# A nanobody against a bacterial stress-response A/B barrel protein

The binder covers a helical stretch and a neighbouring strand on its target, a bacterial stress-response A/B barrel domain-containing protein. Every structure and binding outcome here comes from computer prediction rather than an assay.

Target sequence: MIRHIVMVKLPQEIRAEAVEAIEAGMAPLPGKLSEIKYMDVGANISSSPKAHDLAIVLDFEDEAGLGVFAADPDHKEVVSYIRSRAESISIVDYVL

Starting nanobody: EVQLVESGGGLVQAGGSLRLSCVASGITNGRYLQAWYRQPPGNERDWVATIIRSRTIYADSVKGRFTVSRDNAKNTLYLQMNSLEPEDTATYYCWDGSNAIWGQGTLVTVSS

Folding the sequences together gives this model.
């Protein structure tokens, strides 16, 4: 089992709108991609200057499943949205 | 172990309403993301709605007609379906993001 974690930092003026858009883009994916074994999306509650604004957590059985997710057109649309608006994107993948 | 059981499906005339329930059995913690999907006869499964914590997100085809809600004390996810149309005919499934599991489905038939 592989856990894929993405943390996104967004400009303050677009944060609420962008968080909602990212959540909406991710919302249909679990039922479309059986490779997704777990999904959570959470908005930051910390006031720390080091905090990101949003985290996305996904579990896949293996690297093949992660690869199917990475190549999915609907997921790529969400990635494109994030890339065009984020100040920072941080990713970690680890074995469970 | 978590299991999901949908109920509330049935036959209804166009313009009518139904309320679906999805009861989770077993001990579940951290149930943050839950969703409804539907499979029309002879077609692929379509996304209907997702609830992430307190946020609800709907497919365009059901916005304004369907409402998802959750009762955490009862471990139950609801789908209120109003102004039903024949195109809403499908088997409705719930999905749980904490365990990546599906319910067995409940059939909704909307007659014209």
């Amino acid at each position: 089992m592989i856990r894929h974690i993405v943390m996104v930092k967004l400009p303050q003026e677009i944060r609420a709108e962008a968080v909602e858009a990212i959540e909406a883009g991710m919302a249909p994916l679990p039922g479309k991609l059986s490779e997704i074994k777990y999904m959570d999306v959470g908005a930051n509650i910390s006031s720390s200057p080091k905090a990101h604004d949003l985290a996305i957590v996904l579990d896949f059985e293996d690297e093949a499943g992660l690869g199917v997710f990475a190549a999915d057109p609907d997921h790529k649309e969400v990635v494109s949205y994030i890339r065009s608006r984020a100040e920072s994107i941080s990713i970690v993948d680890y074995v469970l | 172990e978590v299991q999901l059981v949908e109920s509330g499906g049935g036959l209804v005339q166009a313009g009518g309403s139904l309320r679906l329930s999805c009861v989770a059995s077993g001990i579940t913690n951290g149930r943050y993301l839950q969703a409804w999907y539907r499979q029309p006869p002879g077609n692929e499964r379509d996304w209907v709605a997702t609830i992430i914590r307190s946020r609800t997100i709907y497919a365009d085809s059901v916005k304004g007609r369907f409402t998802v809600s959750r009762d955490n004390a009862k471990n139950t996810l609801y789908l209120q379906m109003n102004s039903l149309e024949p195109e809403d005919t499908a088997t409705y499934y719930c999905w749980d993001g904490s365990n990546a599991i599906w319910g067995q489905g409940t059939l909704v038939t909307v007659s014209s």

Numbering runs sequentially along each chain, not by an antibody scheme. Substitutions are always in the binder, and target residues are identified as such. Each variant is built on and compared with the reference, the best design so far.

## CDR1 and the strand around target D40

Q: Binder N29, in CDR1, has no steady contact with the target. What does N29V do?

A: The modelled interface deteriorates. V29 makes no steady contact either, and binder I57 loses its packing against target A27. The contacts offer no direct explanation.

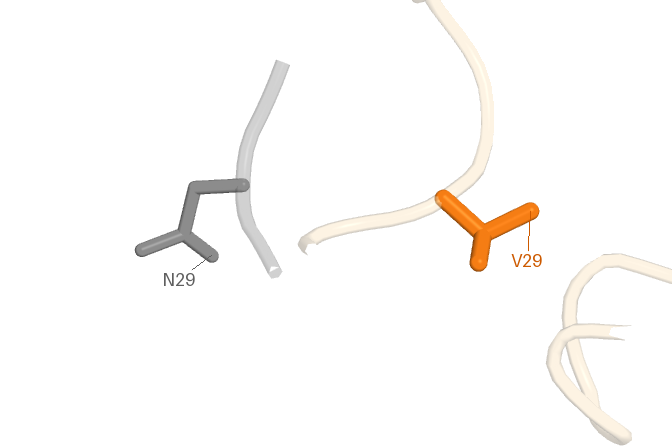
N29V, with the old binder overlaid on the new pose: old side chain gray, new orange, and no target residue (blue in other close-ups) near enough to draw. Here and below, any dashes link polar atoms that lie close in one sampled model; the discussion ignores those that don't recur across predictions.

Q: R53 in CDR2 forms a salt bridge with target D40, while G97 in CDR3 grazes target K37, Y38 and M39. What follows from R53I with G97Y?

A: This variant is far inferior by the score. The prediction settles on no reliable pose, so new contacts cannot be read. Either the lost charge or the added bulk could be responsible.

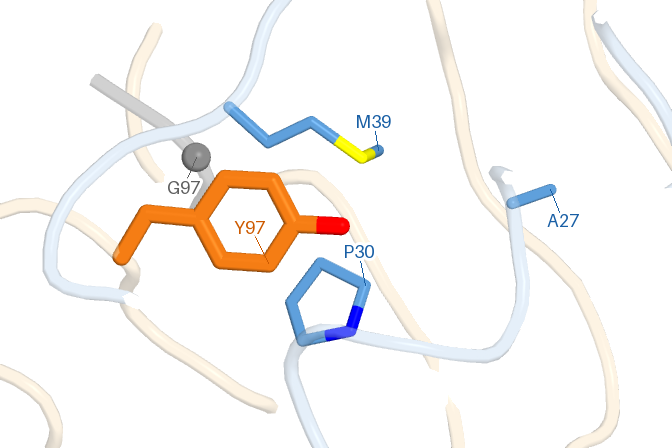
G97Y with target A27, P30 and M39.

Q: What if R53G alone removes the side chain that pairs with target D40?

A: The modelled interface deteriorates. G53 holds no steady contact, binder T50 loses its hydrogen bond to the target A27 backbone, and binder R55 stops packing on target E20. A partner for D40 seems to help seat CDR2.

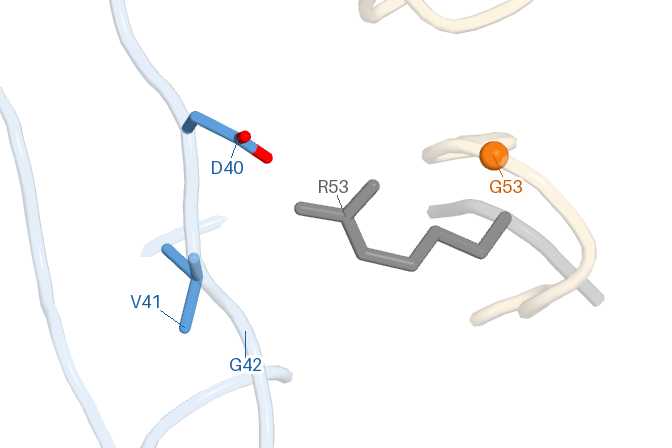
R53G with target D40, V41 and G42.

Q: Can histidine, through R53H, stand in for the arginine at target D40?

A: The score is essentially unchanged, and the reference keeps R53. H53 hydrogen-bonds to D40 and packs against it, suggesting that a polar partner can serve without a full salt bridge.

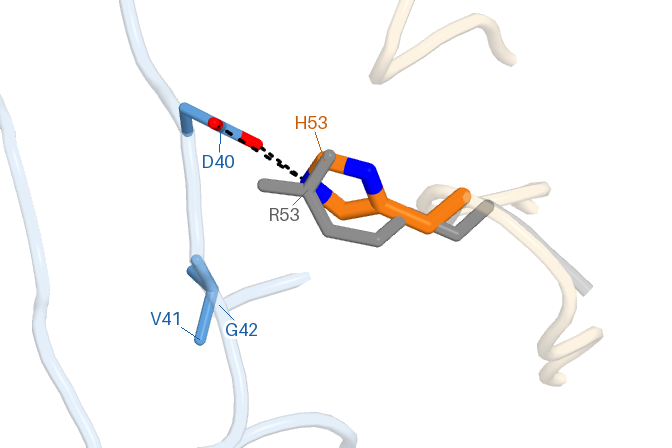
R53H with target D40, V41 and G42.

## CDR2 and CDR3 along the helix and strand

Q: I52 packs against target E23, and S98 only brushes target Y38. How does I52N with S98G fare?

A: The modelled interface improves, and both substitutions enter the reference. N52 hydrogen-bonds to E23, G98 lies lightly against target Y38 and M39, and binder L33 gains target V41. Binder Y37 shifts its hydrogen bonding from the backbone of target P28 and G31 to that of A27. An amide may suit the acidic neighbour, and glycine may relax CDR3, but their shares cannot be separated.

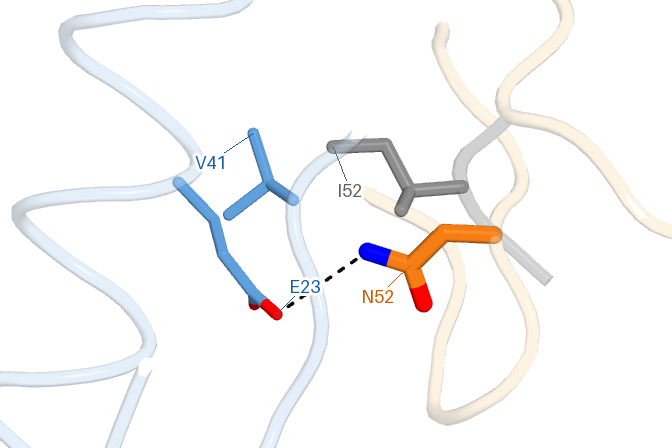
I52N with target E23 and V41.

Q: In this reference, R55 packs and forms a salt bridge with target E23, and G97 makes a backbone-to-backbone hydrogen bond with target M39. What comes of R55K with G97D?

A: The pair is inferior by the score. K55 preserves both interactions with E23, although binder N52 loses its bond there. D97 packs on target Y38, lacks the M39 bond and brings negative charge near target D40, making it the likelier cause.

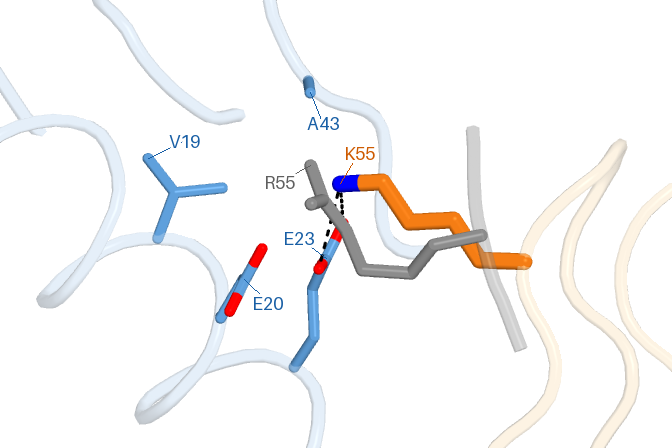
R55K with target V19, E20, E23 and A43.

Q: G97 bonds to target M39 through its backbone. What is the effect of G97P alone?

A: The modelled interface deteriorates sharply. P97 only skims target Y38 and M39, and binder L33 loses its packing on M39. Proline has no backbone NH and restricts the chain's shape, either of which could prevent pairing with the strand.

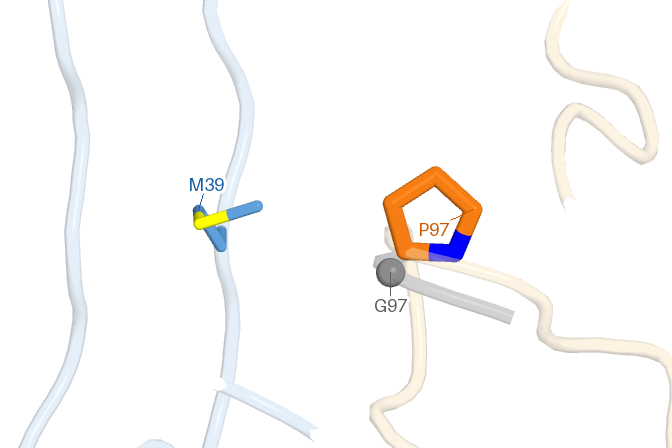
G97P with target M39.

Q: T50 grazes target A27, N52 hydrogen-bonds to target E23, and W95 packs on target P30 and M39. What happens with T50F, N52H and W95F together?

A: By the score, the result is much inferior. F50 packs on E23 and A27, H52 bonds to the target V41 backbone, and F95 retains only P30. Binder R53 loses its salt bridge to target D40. Extra bulk may displace CDR2 while the smaller ring at 95 falls short of M39.

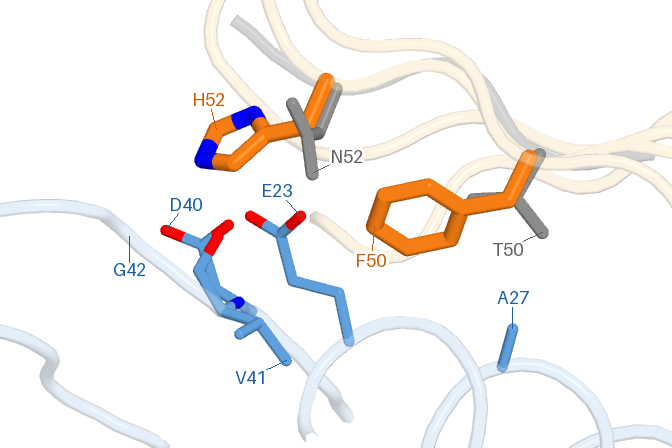
N52H and T50F with target E23, A27, D40, V41 and G42.

Q: R55 pairs with target E23, I57 packs against it, and N99 barely reaches target K37. How do R55K, I57E and N99G perform?

A: Together they make the modelled interface deteriorate badly. K55 keeps the salt bridge, and G99 remains peripheral. E57 sits near the acidic target residues E20 and E23, so repulsion is a plausible cause, though not an isolated one.

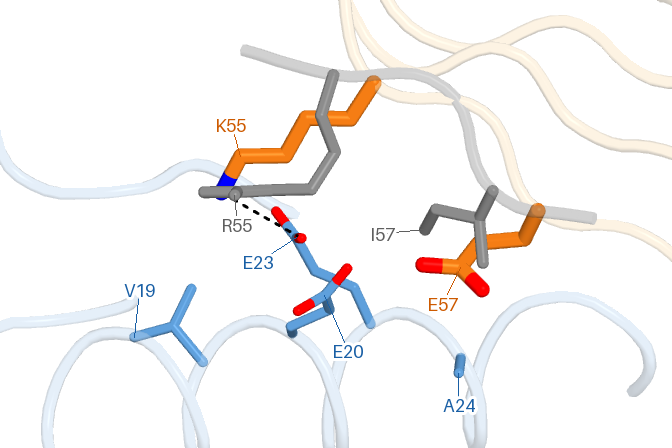
R55K and I57E with target V19, E20, E23 and A24.

Q: N52 bonds to target E23, and G97 to the target M39 backbone. What does N52H with G97R give?

A: It gives a variant far inferior by the score. R97 gains a salt bridge with target D40, but the M39 bond is gone and H52 hardly touches target V41. Binder L33 loses both M39 and V41. A new charge pair apparently cannot make up for the disrupted fit along the strand.

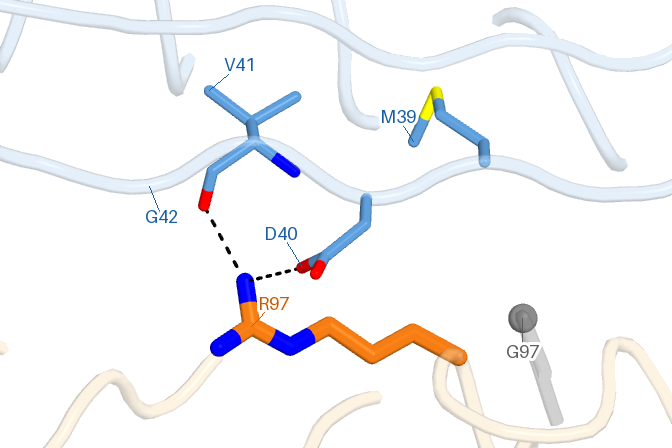
G97R with target M39, D40, V41 and G42.

## CDR1, CDR3 and the patch around target M39

Q: N29 still has no steady target contact. What does N29V do now that the reference carries N52 and G98?

A: This time the modelled interface improves, and V29 is carried forward. It still makes no steady contact, so the interface does not explain the gain. The reversal may reflect an indirect effect on the loop, or variability in the prediction.

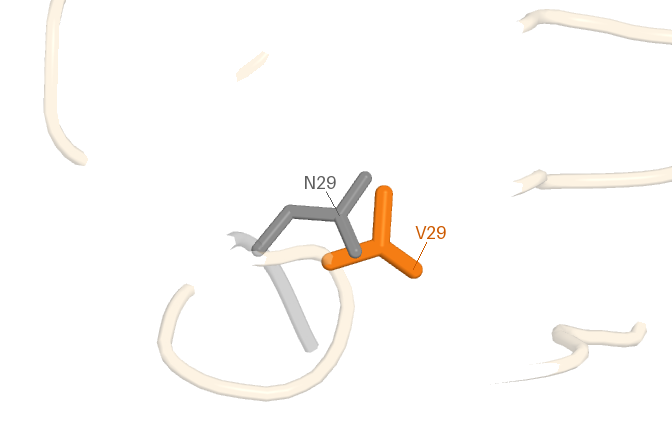
N29V, with no target residue close enough to draw.

Q: L33 packs on target M39 and V41. What changes with L33Y?

A: The score stays about level, and the reference retains L33. Y33 packs on M39 but not V41, while binder N52 trades target E23 for the V41 backbone and binder R45 reaches target G31. The ring appears to fit, with gains and losses balancing.

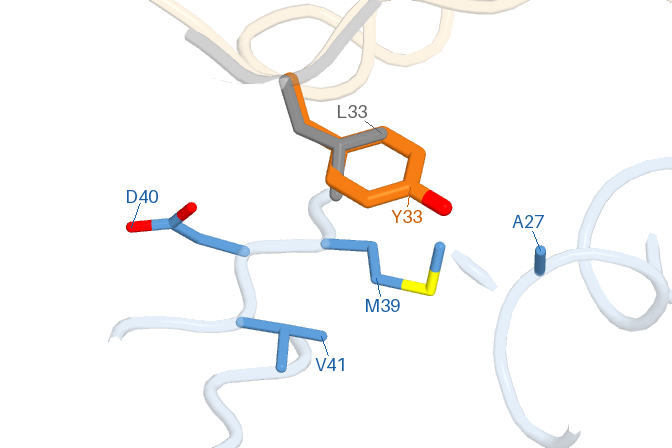
L33Y with target A27, M39, D40 and V41.

Q: W95 packs on target P30 and M39, G97 bonds to the M39 backbone, and G98 brushes target Y38. What results from W95L, G97M and G98F?

A: The modelled interface deteriorates steeply. L95 keeps only P30, M97 packs on P30 and Y38, and F98 also meets Y38. The added hydrophobic packing probably fails to replace what CDR3 loses at M39.

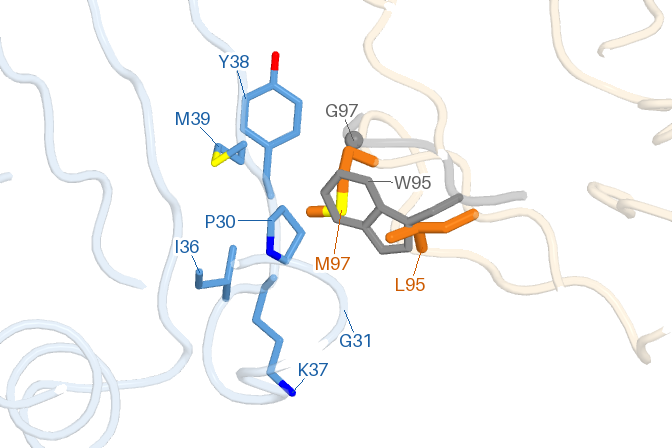
G97M and W95L with target P30, G31, I36, K37, Y38 and M39.

Q: L33 rests on target M39 and V41, and N52 hydrogen-bonds to target E23. How does L33D with N52A compare?

A: It is greatly inferior by the score. D33 places a negative charge beside target D40, and A52 has no steady contact. Repulsion, lost packing and the missing hydrogen bond may all contribute.

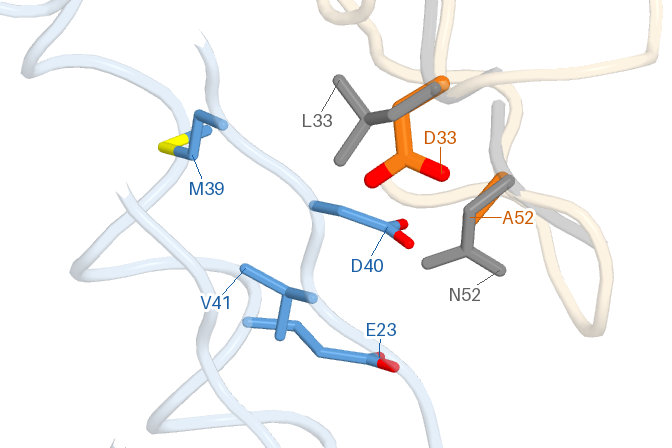
L33D and N52A with target E23, M39, D40 and V41.

Q: Y32 packs on target Y38, L33 on target M39 and V41, and Q34 has no steady contact. What do Y32N, L33Y and Q34M do together?

A: The variant is superior by the score and becomes the reference. Y33 spans target M39, D40 and V41, while N32 and M34 make no steady contact. Binder N52 moves from target E23 to the V41 backbone, binder W95 gains target I36, and binder R45 gains target G31. Since L33Y alone is neutral, one or both flanking substitutions seem to matter, perhaps by helping the ring settle.

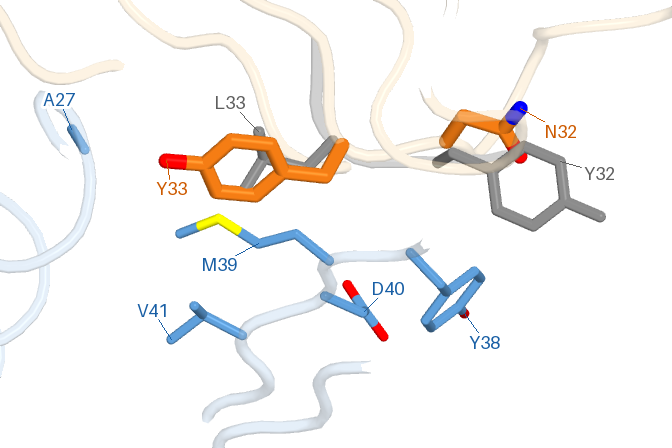
L33Y and Y32N with target A27, Y38, M39, D40 and V41.

Q: Y33 now lies across target M39, D40 and V41. What is the consequence of Y33K?

A: A large deterioration of the modelled interface follows. K33 forms a salt bridge with D40 and bonds to the V41 backbone, but the ring's packing disappears. Binder R53 and N52 lose their own bonds to those partners, so lysine seems merely to take over existing interactions.

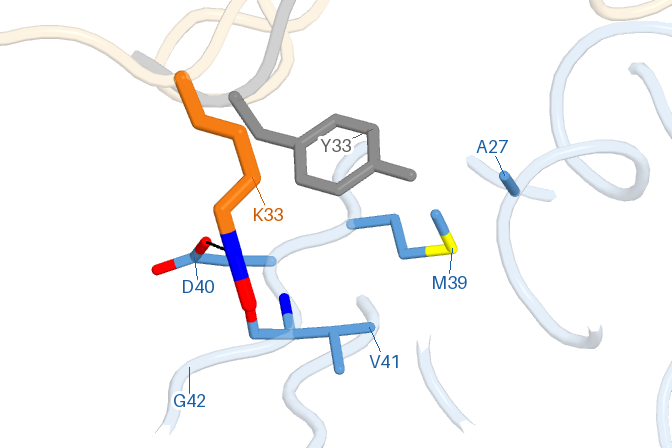
Y33K with target A27, M39, D40, V41 and G42.

Q: Y33 covers target M39 to V41, whereas T56 has no steady contact. Where does Y33N with T56I lead?

A: The score marks it as far inferior. N33 bonds to the V41 backbone without packing, binder N52 returns to target E23, and I56 makes no steady contact. Uncovering the hydrophobic patch is the likelier cause, though T56I is not tested separately.

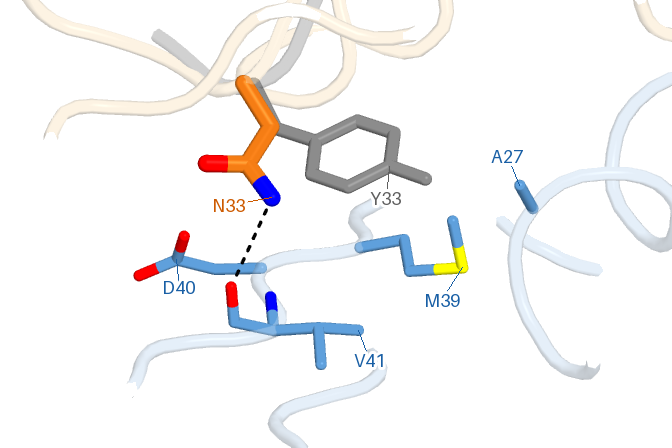
Y33N with target A27, M39, D40 and V41.

Q: Y33 packs along target M39 to V41, I57 touches target E23, and G97 bonds to the M39 backbone. What about Y33F, I57Y and G97Q?

A: The modelled interface deteriorates severely. F33 packs on target A27, M39 and V41, while Y57 bonds to E23 and packs along the helix. Q97 touches target P30, Y38 and M39 but lacks the backbone bond. That loss fits the other replacements of G97, although the remaining substitutions may share responsibility.

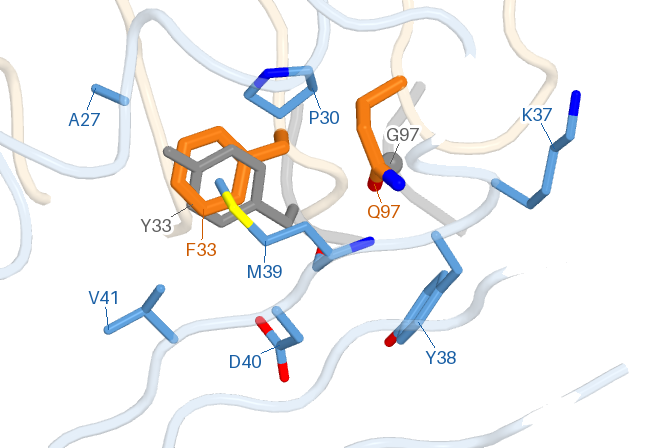
Y33F and G97Q with target A27, P30, K37, Y38, M39, D40 and V41.

## The interface as a whole

The best design carries N29V, Y32N, L33Y, Q34M, I52N and S98G. It is far superior to the start by the score, and its interface is predicted with confidence.

Final nanobody: EVQLVESGGGLVQAGGSLRLSCVASGITVGRNYMAWYRQPPGNERDWVATINRSRTIYADSVKGRFTVSRDNAKNTLYLQMNSLEPEDTATYYCWDGGNAIWGQGTLVTVSS

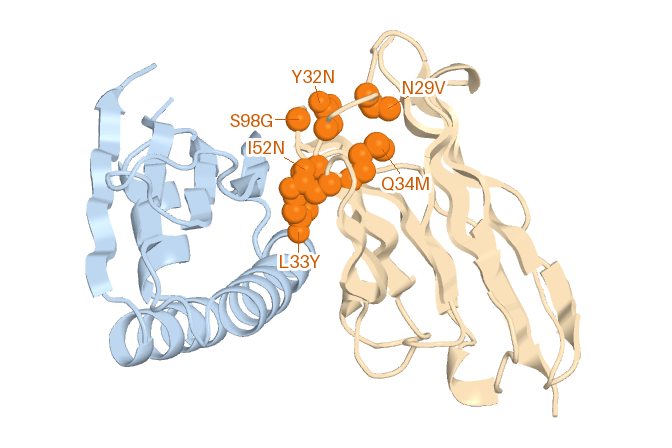
The final complex, with the target pale blue, the binder pale orange and side chains that differ from the start as orange spheres.

Along the target strand, the predictions favor tyrosine or leucine at binder position 33 to cover M39 and V41, with tyrosine accompanied by N32 and M34 in the best design. They favor glycine at 97, whose backbone pairs with target M39, and arginine or histidine at 53 for target D40. Asparagine at 52 can bond to either target E23 or the V41 backbone.

Along the helical stretch, the favored design keeps a positive side chain at binder 55 and isoleucine at 57 against target E23. Binder W95 covers target P30, I36 and M39, while framework Y37, W47 and W102 rest on the target surface from A24 to G31, though these framework residues are never varied.

The predictions argue against acidic side chains near target E20, E23 or D40, against charged or small polar residues at binder 33, and against replacing G97. A new salt bridge is not favored when it costs the packing and backbone pairing at target M39.